# Fitting a minibinder to a GIY-YIG domain

A phenylalanine on one of the target's strands offers an aromatic ring at the edge of the binding site. Beyond it lies a helical stretch where valines and leucines mix with charged side chains. The target is a GIY-YIG domain-containing protein from the Patescibacteria group, and the sequence shown may be a single domain of it.

Target sequence: MCRDHWFVYMLRCADGSLYTDVTDDVEGAIHDHNNGGGTAYTRTRQPVFLTYSEEYMNRRDAQRRAASIRRLKRAEKERLLVVANLSALEGPATA

Starting binder: QSLRELVDAALRRFADSPLAEKIERLFRRQLRYFERPLREGGEASPRSRALLRAYAAEIARNAAVLEELLRAQ

Backbone model:
Amino acid sequence: MCRDHWFVYMLRCADGSLYTDVTDDVEGAIHDHNNGGGTAYTRTRQPVFLTYSEEYMNRRDAQRRAASIRRLKRAEKERLLVVANLSALEGPATA
Amino acid sequence: QSLRELVDAALRRFADSPLAEKIERLFRRQLRYFERPLREGGEASPRSRALLRAYAAEIARNAAVLEELLRAQ
Repeated sequence: MCRDHWFVYMLRCADGSLYTDVTDDVEGAIHDHNNGGGTAYTRTRQPVFLTYSEEYMNRRDAQRRAASIRRLKRAEKERLLVVANLSALEGPATA
Repeated sequence: QSLRELVDAALRRFADSPLAEKIERLFRRQLRYFERPLREGGEASPRSRALLRAYAAEIARNAAVLEELLRAQ
């Protein structure tokens, strides 16, 4: 109820490129991207699939993170998603 | 070709790697992103086959990145 969940997420597009955005509903966003409801960028690069996401307590922090990721070079984005996915498997300190 | 067969094939490519365990953990994390779309779309459909090919490519891409990261240390 009082918990707000925002996600920075990364999609792998059909042309191999990476797309980064923010949402409070990752499954809904992916559905929209694959059904004509995405951006100009993703509409021409369907199908897309989720390759990474990370959670934030508020939209502003998620937006700052997404902007930081968007400025990275392609190789840096590729390294980030690998490292972040491995870290997510090991999990935060909570259960 | 099933998702399990694709994962097994990809893992065999890296079975002798000192990174085999990390590669497998990475695959298991990323597999969760594909399970629901594949289940909903049916494994035989053209959409599901495209997703399976994309997942296989993603596995290979991420494994190569991981190997490069550890080589660069």

Every structure and outcome here is computed, with no laboratory measurement of affinity behind it.

The 73-residue minibinder engages the target with its second and third helices. On helix 2, Leu26 rests on the target's Val82, Asn85 and Leu86, while Phe34 meets the target's Phe49. On helix 3, Glu58 pairs with the target's Arg12, and Val65, Leu66 and Leu69 cover the target's helical stretch. Each design is built on the running best and compared with it. Swapped residues always belong to the binder.

## Design 1: Arg47 to Met

Arg47, on helix 3, only grazes the target's Asn34. With methionine in its place, the modelled interaction gets stronger, and this design becomes the running best. Met47 lies against the target's Pro47. The gain may come from covering that nonpolar ring, although methionine need not be the only side chain able to do so.

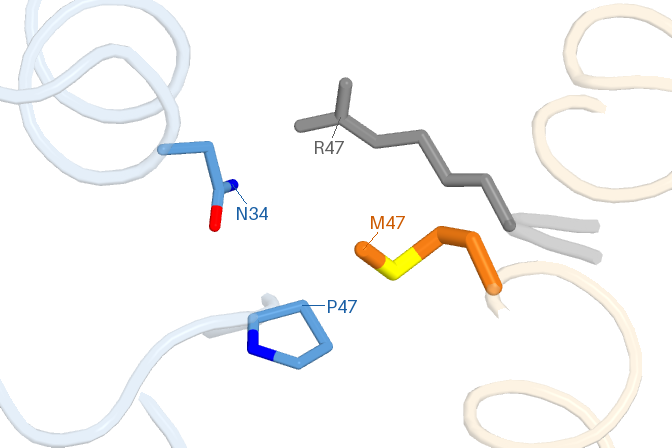
Arg47 to Met near the target's Asn34 and Pro47, with the old side chain gray, the new one orange and target residues blue. In every panel, a dashed line is a polar contact in that particular model; some don't hold up in repeat predictions, and the text doesn't count them.

## Design 2: Glu58 to His

Glu58 forms a salt bridge with the target's Arg12 and leans on Phe49. Predicted binding is reduced by the swap, so glutamate stays. His58 hydrogen-bonds to Arg12 and presses against Arg12, Phe49 and Thr51. The binder's Ala50 gains contact with the target's Pro47, while its Arg61 comes off Arg12. In this setting, the added packing may not repay the lost charge pair.

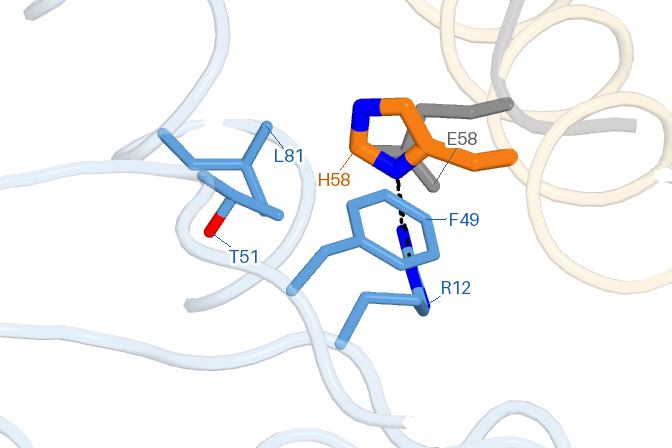
Glu58 to His among the target's Arg12, Phe49, Thr51 and Leu81.

## Design 3: Leu26 to Phe

In the running best, Leu26 touches the target's Asn85 and Leu86. Phenylalanine is predicted to be advantageous and is carried forward. Its ring keeps both contacts and also reaches Val82, though the binder's Lys22 no longer lies against the target's Glu90. A broad hydrophobic side chain probably covers this largely nonpolar patch more fully.

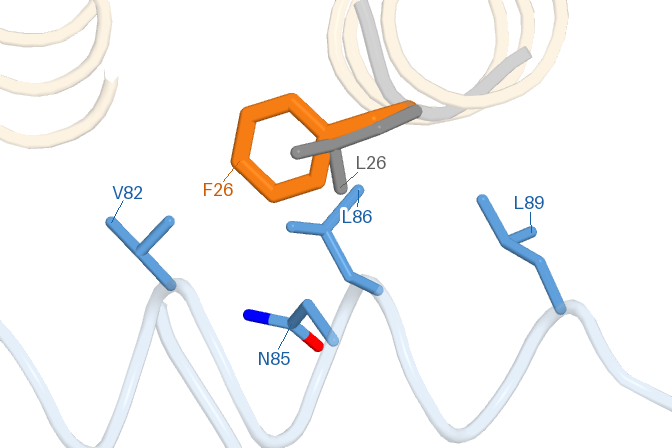
Leu26 to Phe beside the target's Val82, Asn85, Leu86 and Leu89.

## Design 4: Pro37 to Gln and Glu58 to His

Pro37, on helix 2, has no lasting contact with the target, and Glu58 still meets Arg12 and Phe49. Together the swaps give stronger predicted binding, and both are kept. Gln37 also stays clear of the target, while His58 hydrogen-bonds to Arg12 and rests on Phe49 and Thr51.

Histidine was unfavorable in design 2, so context seems to matter. Removing the proline might relax helix 2, or Phe26 might alter the fit, but neither idea is tested separately.

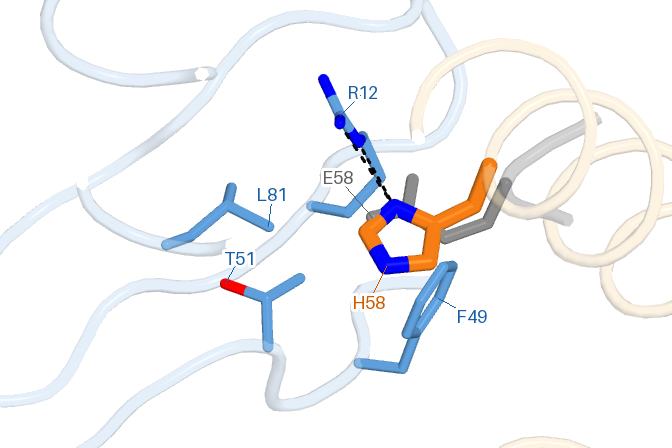
Glu58 to His, with the target's Arg12, Phe49, Thr51 and Leu81.

## Design 5: Met47 to Arg

Met47 sits on the target's Pro47. Restoring arginine leaves predicted binding essentially unchanged, and methionine remains. This time arginine also covers Pro47, adding hydrogen bonds to Gln46 and Asn34, including the latter's backbone. Either long side chain apparently serves once it reaches the proline, and the new bonds may only offset the cost of displacing water.

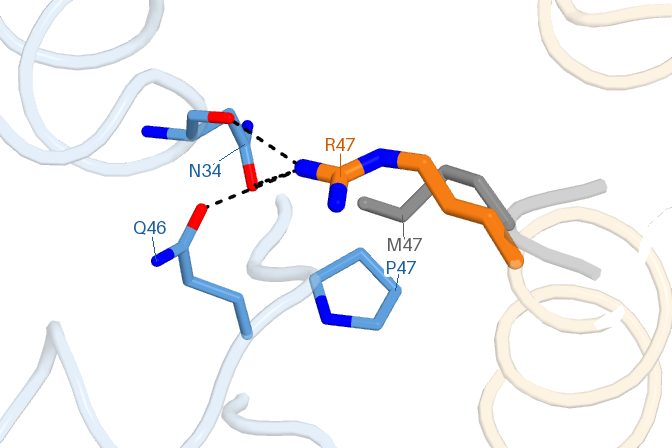
Met47 to Arg near the target's Asn34, Gln46 and Pro47.

## Design 6: Phe26 to His and Ala50 to Met

Phe26 spans the target's Val82, Asn85 and Leu86, and Ala50, on helix 3, touches Pro47. The pair is computed to be unfavorable and is dropped. Met50 keeps the proline contact, but His26 reaches only Asn85 and Leu86. A smaller, more polar ring that misses Val82 is a plausible cause, though the methionine may share responsibility.

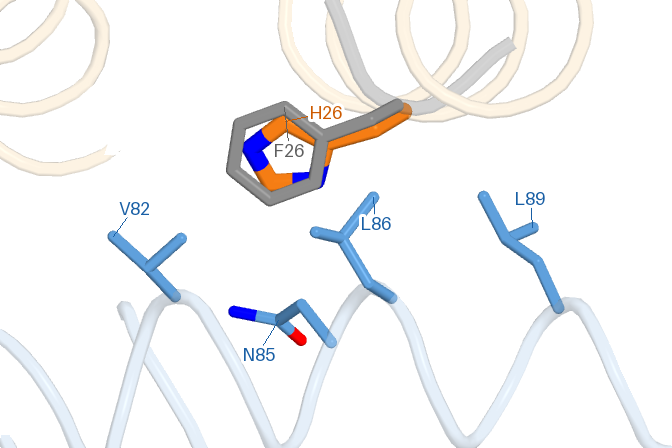
Phe26 to His beside the target's Val82, Asn85, Leu86 and Leu89.

## Design 7: Ala50 to Leu and Ala60 to Pro

Ala50 touches the target's Pro47, whereas Ala60, further along helix 3, has no regular partner on the target. Predicted binding is improved, and both swaps enter the running best. Leu50 stays on Pro47, Pro60 makes no steady contact, and the binder's Arg61 loses a salt bridge to the target's Glu78.

Leucine may cover the proline ring better, or Pro60 may usefully bend the helix, although proline usually destabilizes one. Their contributions cannot be separated.

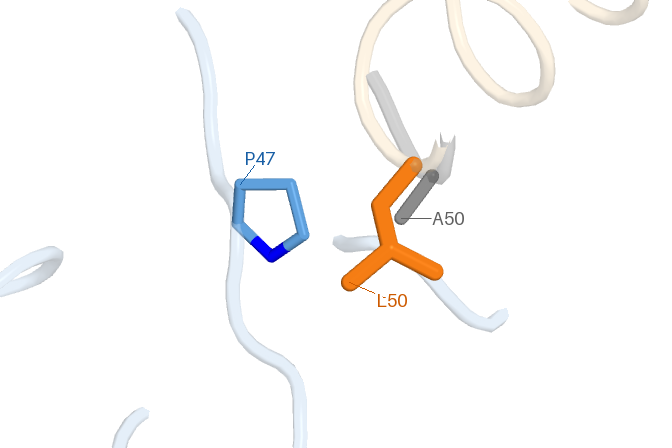
Ala50 to Leu against the target's Pro47.

## Design 8: Tyr33 to Arg

Tyr33, on helix 2, now rests on Ala95 at the target's C-terminus. With arginine, the modelled interaction gets much weaker, and the swap is discarded. The binder shifts, Arg33 ends up near the target's like-charged Arg74, and the binder's Arg61 leaves Glu78. Loss of the aromatic ring and charge repulsion could both contribute.

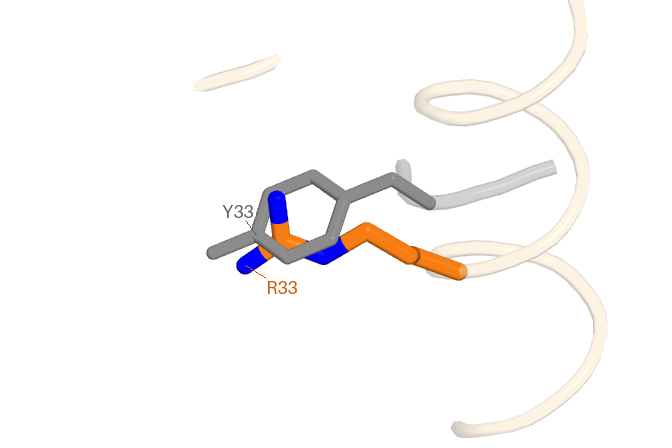
Tyr33 to Arg, with the old binder laid onto the new pose and no target residue close enough to draw.

## Design 9: Tyr33 to Arg and Asn62 to Val

Tyr33 contacts the target's Ala95, and Asn62, on helix 3, contacts Val82. This combination is predicted to be severely damaging and is not kept. No reliable binding arrangement emerges. Arg33 alone already causes a large loss, so little can be learned about Val62 except that it offers no rescue.

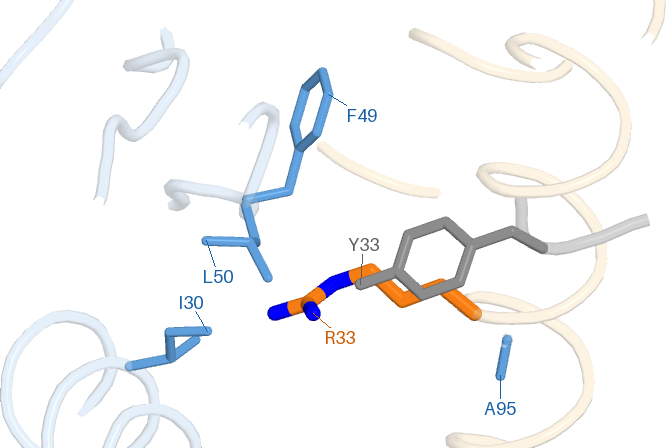
Tyr33 to Arg, with the variant laid onto the earlier pose near the target's Ile30, Phe49, Leu50 and Ala95.

## Design 10: Met47 to Arg

Met47 still lies on the target's Pro47, now with Leu50 alongside. Arginine is predicted to be tolerated, with no clear gain, so the running best stands. Arg47 covers Pro47 and hydrogen-bonds to the backbone of Asn34, while the binder's Arg61 regains its salt bridge to the target's Glu78. Again, extra polar contacts bring no evident advantage.

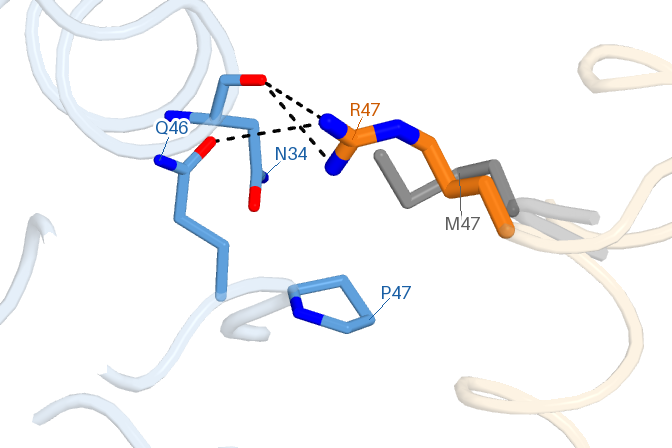
Met47 to Arg, with the target's Asn34, Gln46 and Pro47.

## Design 11: Ala56 to Leu

Ala56, on helix 3, makes no sustained contact with the target. Predicted binding is far weaker with leucine, and alanine is retained. The model cannot place the binder with confidence, and interface contacts do not explain why. The larger side chain might crowd the binder's own fold.

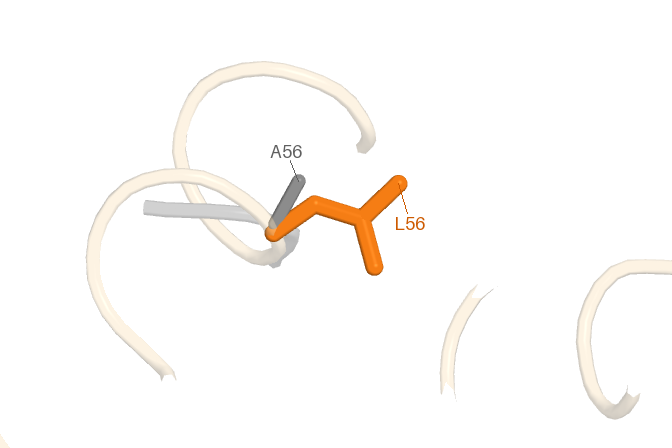
Ala56 to Leu, with no target residue near enough to draw.

## Design 12: Leu50 to Met and Glu68 to Met

Leu50 covers the target's Pro47, and Glu68, late in helix 3, forms a salt bridge with Arg79. The two methionines are computed to be highly unfavorable, and neither is kept. Met50 still touches Pro47, but Met68 finds no steady partner. The binder's Leu69 picks up the target's Val82, while Arg61 loses Glu78. The broken salt bridge is a likely contributor, though Met50 has now appeared in two unfavorable pairs.

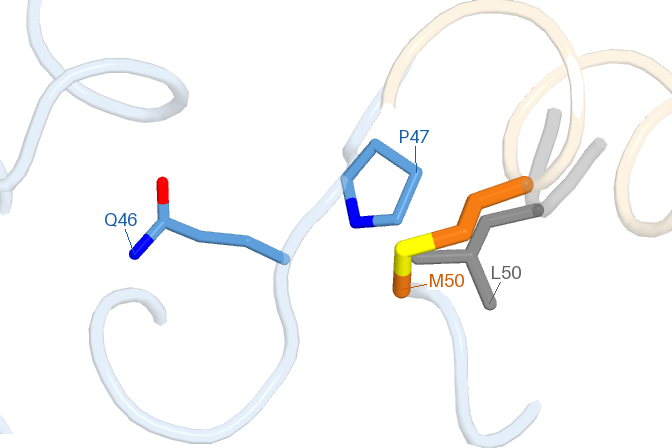
Leu50 to Met beside the target's Gln46 and Pro47.

## Design 13: Arg29 to Asn and Arg61 to Ser

Arg29, on helix 2, lies against the target's Leu89. Arg61, on helix 3, lies against Glu78, close to the like charges of Arg12 and Arg74. Predicted binding is sharply reduced, and both arginines stay. The variant has no dependable pose. Shorter side chains may forfeit the packing that arginine's long stem supplies, at either position or both.

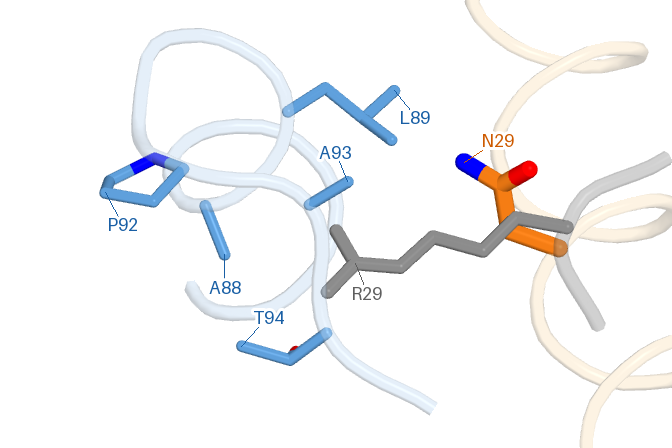
Arg29 to Asn, with the variant laid onto the earlier pose near the target's Ala88, Leu89, Pro92, Ala93 and Thr94.

## Design 14: Lys22 to Leu and Tyr33 to Arg

Lys22, on helix 2, touches the target's Leu86 and forms a salt bridge with Glu90, while Tyr33 meets Ala95. The modelled interaction gets far weaker, and the design is set aside. Its placement on the target is uncertain. Leucine cannot make the salt bridge, but Arg33 could account for a large loss by itself.

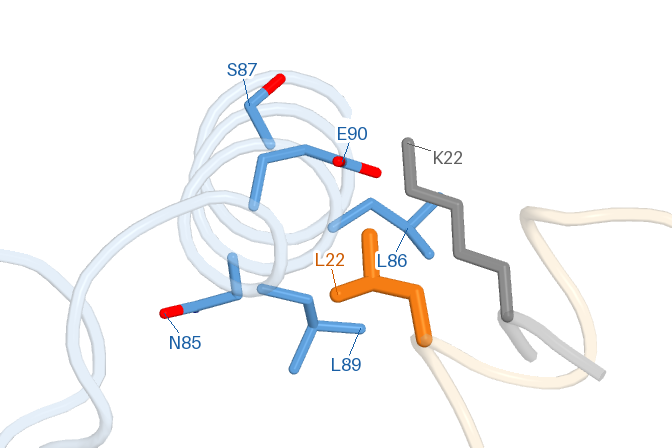
Lys22 to Leu, with the variant laid onto the earlier pose near the target's Asn85, Leu86, Ser87, Leu89 and Glu90.

## Design 15: Arg61 to Val

Arg61 contacts the target's Glu78 while sitting near Arg12 and Arg74. Valine is predicted to be very damaging, so the running best is unaltered. No trustworthy complex is obtained. Arginine's reach toward Glu78 may outweigh any repulsion from the positive neighbors, and branched valine is also a poorer helix former.

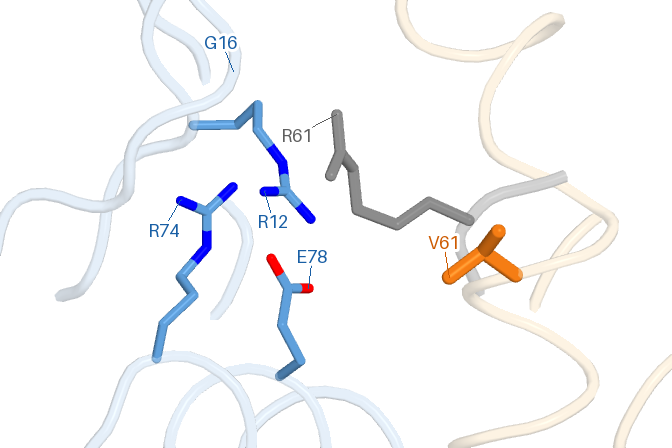
Arg61 to Val, with the variant laid onto the earlier pose near the target's Arg12, Gly16, Arg74 and Glu78.

## Design 16: Lys22 to Arg

Lys22 bridges to the target's Glu90 and rests on Leu86. With arginine, predicted binding is about the same, and lysine stays. Arg22 gives up the salt bridge, but hydrogen-bonds to the backbone of Leu86 and lies across Leu86 and Leu89. One set of contacts seems to compensate for the other.

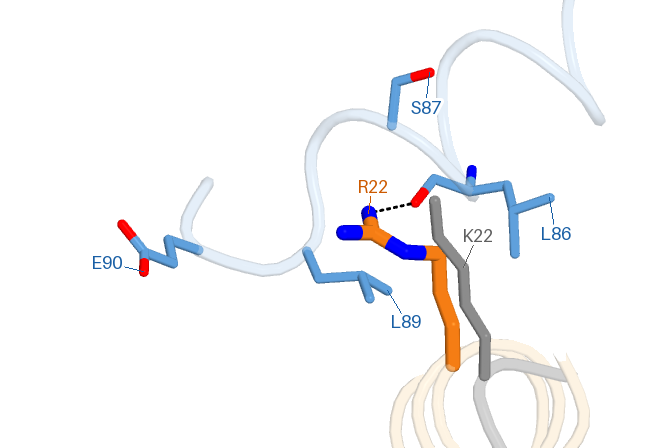
Lys22 to Arg beside the target's Leu86, Ser87, Leu89 and Glu90.

## Design 17: Lys22 to Asp and Arg29 to Gln

Lys22 meets the target's Leu86 and Glu90, and Arg29 meets Leu89. Predicted binding is much weaker after these swaps, and both are rejected. The model settles on no convincing arrangement. Aspartate could repel Glu90, and glutamine could fall short of Leu89, but neither effect is isolated.

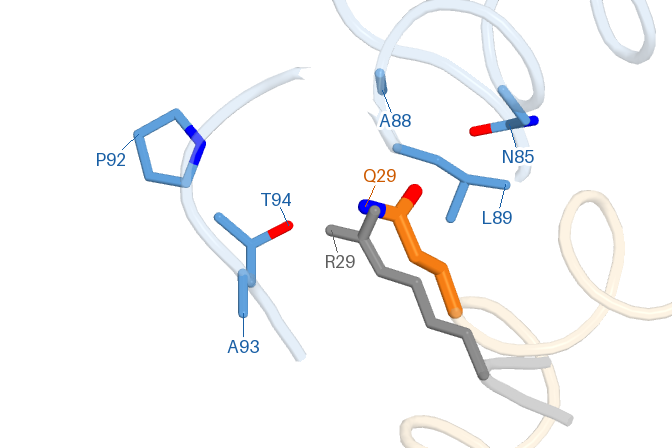
Arg29 to Gln, with the variant laid onto the earlier pose near the target's Asn85, Ala88, Leu89, Pro92, Ala93 and Thr94.

## Design 18: Tyr33 to Lys and Glu68 to Gln

Tyr33 rests on the target's Ala95, and Glu68 pairs with Arg79. The design is computed to be strongly unfavorable and goes no further. Its binding mode is unresolved. Like earlier unfavorable designs, it trades the ring at position 33 for a positive charge and removes the negative charge at 68, so either swap could be responsible.

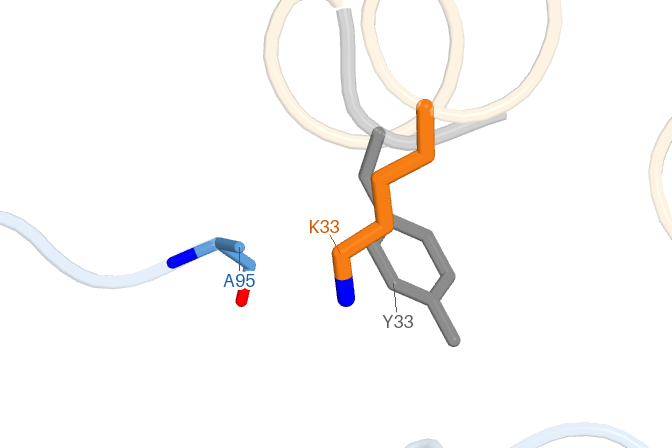
Tyr33 to Lys, with the variant laid onto the earlier pose near the target's Ala95.

## Design 19: Arg29 to Pro

Arg29 reaches from helix 2 to the target's Leu89. Predicted binding is greatly reduced with proline, and arginine is retained. The binder cannot be reliably positioned. Proline may lose the Leu89 contact, as the other shorter replacements might, and could also distort a helix that carries several interface residues.

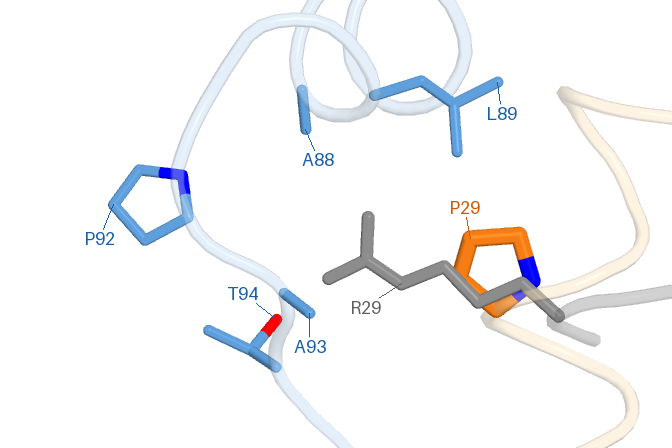
Arg29 to Pro, with the variant laid onto the earlier pose near the target's Ala88, Leu89, Pro92, Ala93 and Thr94.

## The resulting binder

Design 7 is the best overall. It carries Leu26 to Phe, Pro37 to Gln, Arg47 to Met, Ala50 to Leu, Glu58 to His and Ala60 to Pro. Its predicted binding is far stronger than that of the starting binder, and its interface is modelled with confidence.

Final binder: QSLRELVDAALRRFADSPLAEKIERFFRRQLRYFERQLREGGEASPMSRLLLRAYAAHIPRNAAVLEELLRAQ

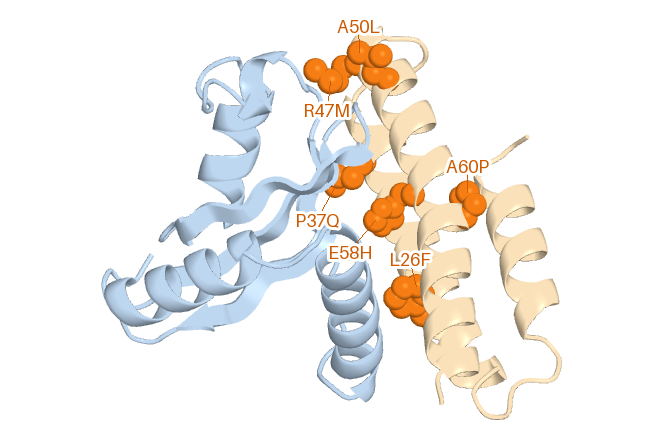
The final complex, with the target pale blue, the binder pale orange and side chains that differ from the start as orange spheres.

## What this target wants

The predictions favor nonpolar cover over the target's helical stretch, with phenylalanine at binder position 26 spanning Val82, Asn85 and Leu86. The binder's Asn62, Val65, Leu66 and Leu69 extend that cover, though none is tested alone. Across the site, the target's Pro47 takes a long side chain at 47, methionine or arginine, with Leu50 and Leu51 beside it. The target's Phe49 is enclosed by the binder's Phe34, Ala54, Tyr55 and His58. That histidine also bonds to Arg12, but is favored only in a design that includes Phe26 and Gln37.

Around these patches, the predictions favor keeping lysine or arginine at 22 near the target's Leu86, arginine at 29 against Leu89, tyrosine at 33, and arginine at 61 against Glu78. Glutamate at 68, opposite Arg79, also looks worth keeping, although it is only replaced in paired swaps. The predictions argue against a positive charge at 33, shorter side chains at 29 or 61, and added bulk at 56, even though that position makes no steady contact with the target.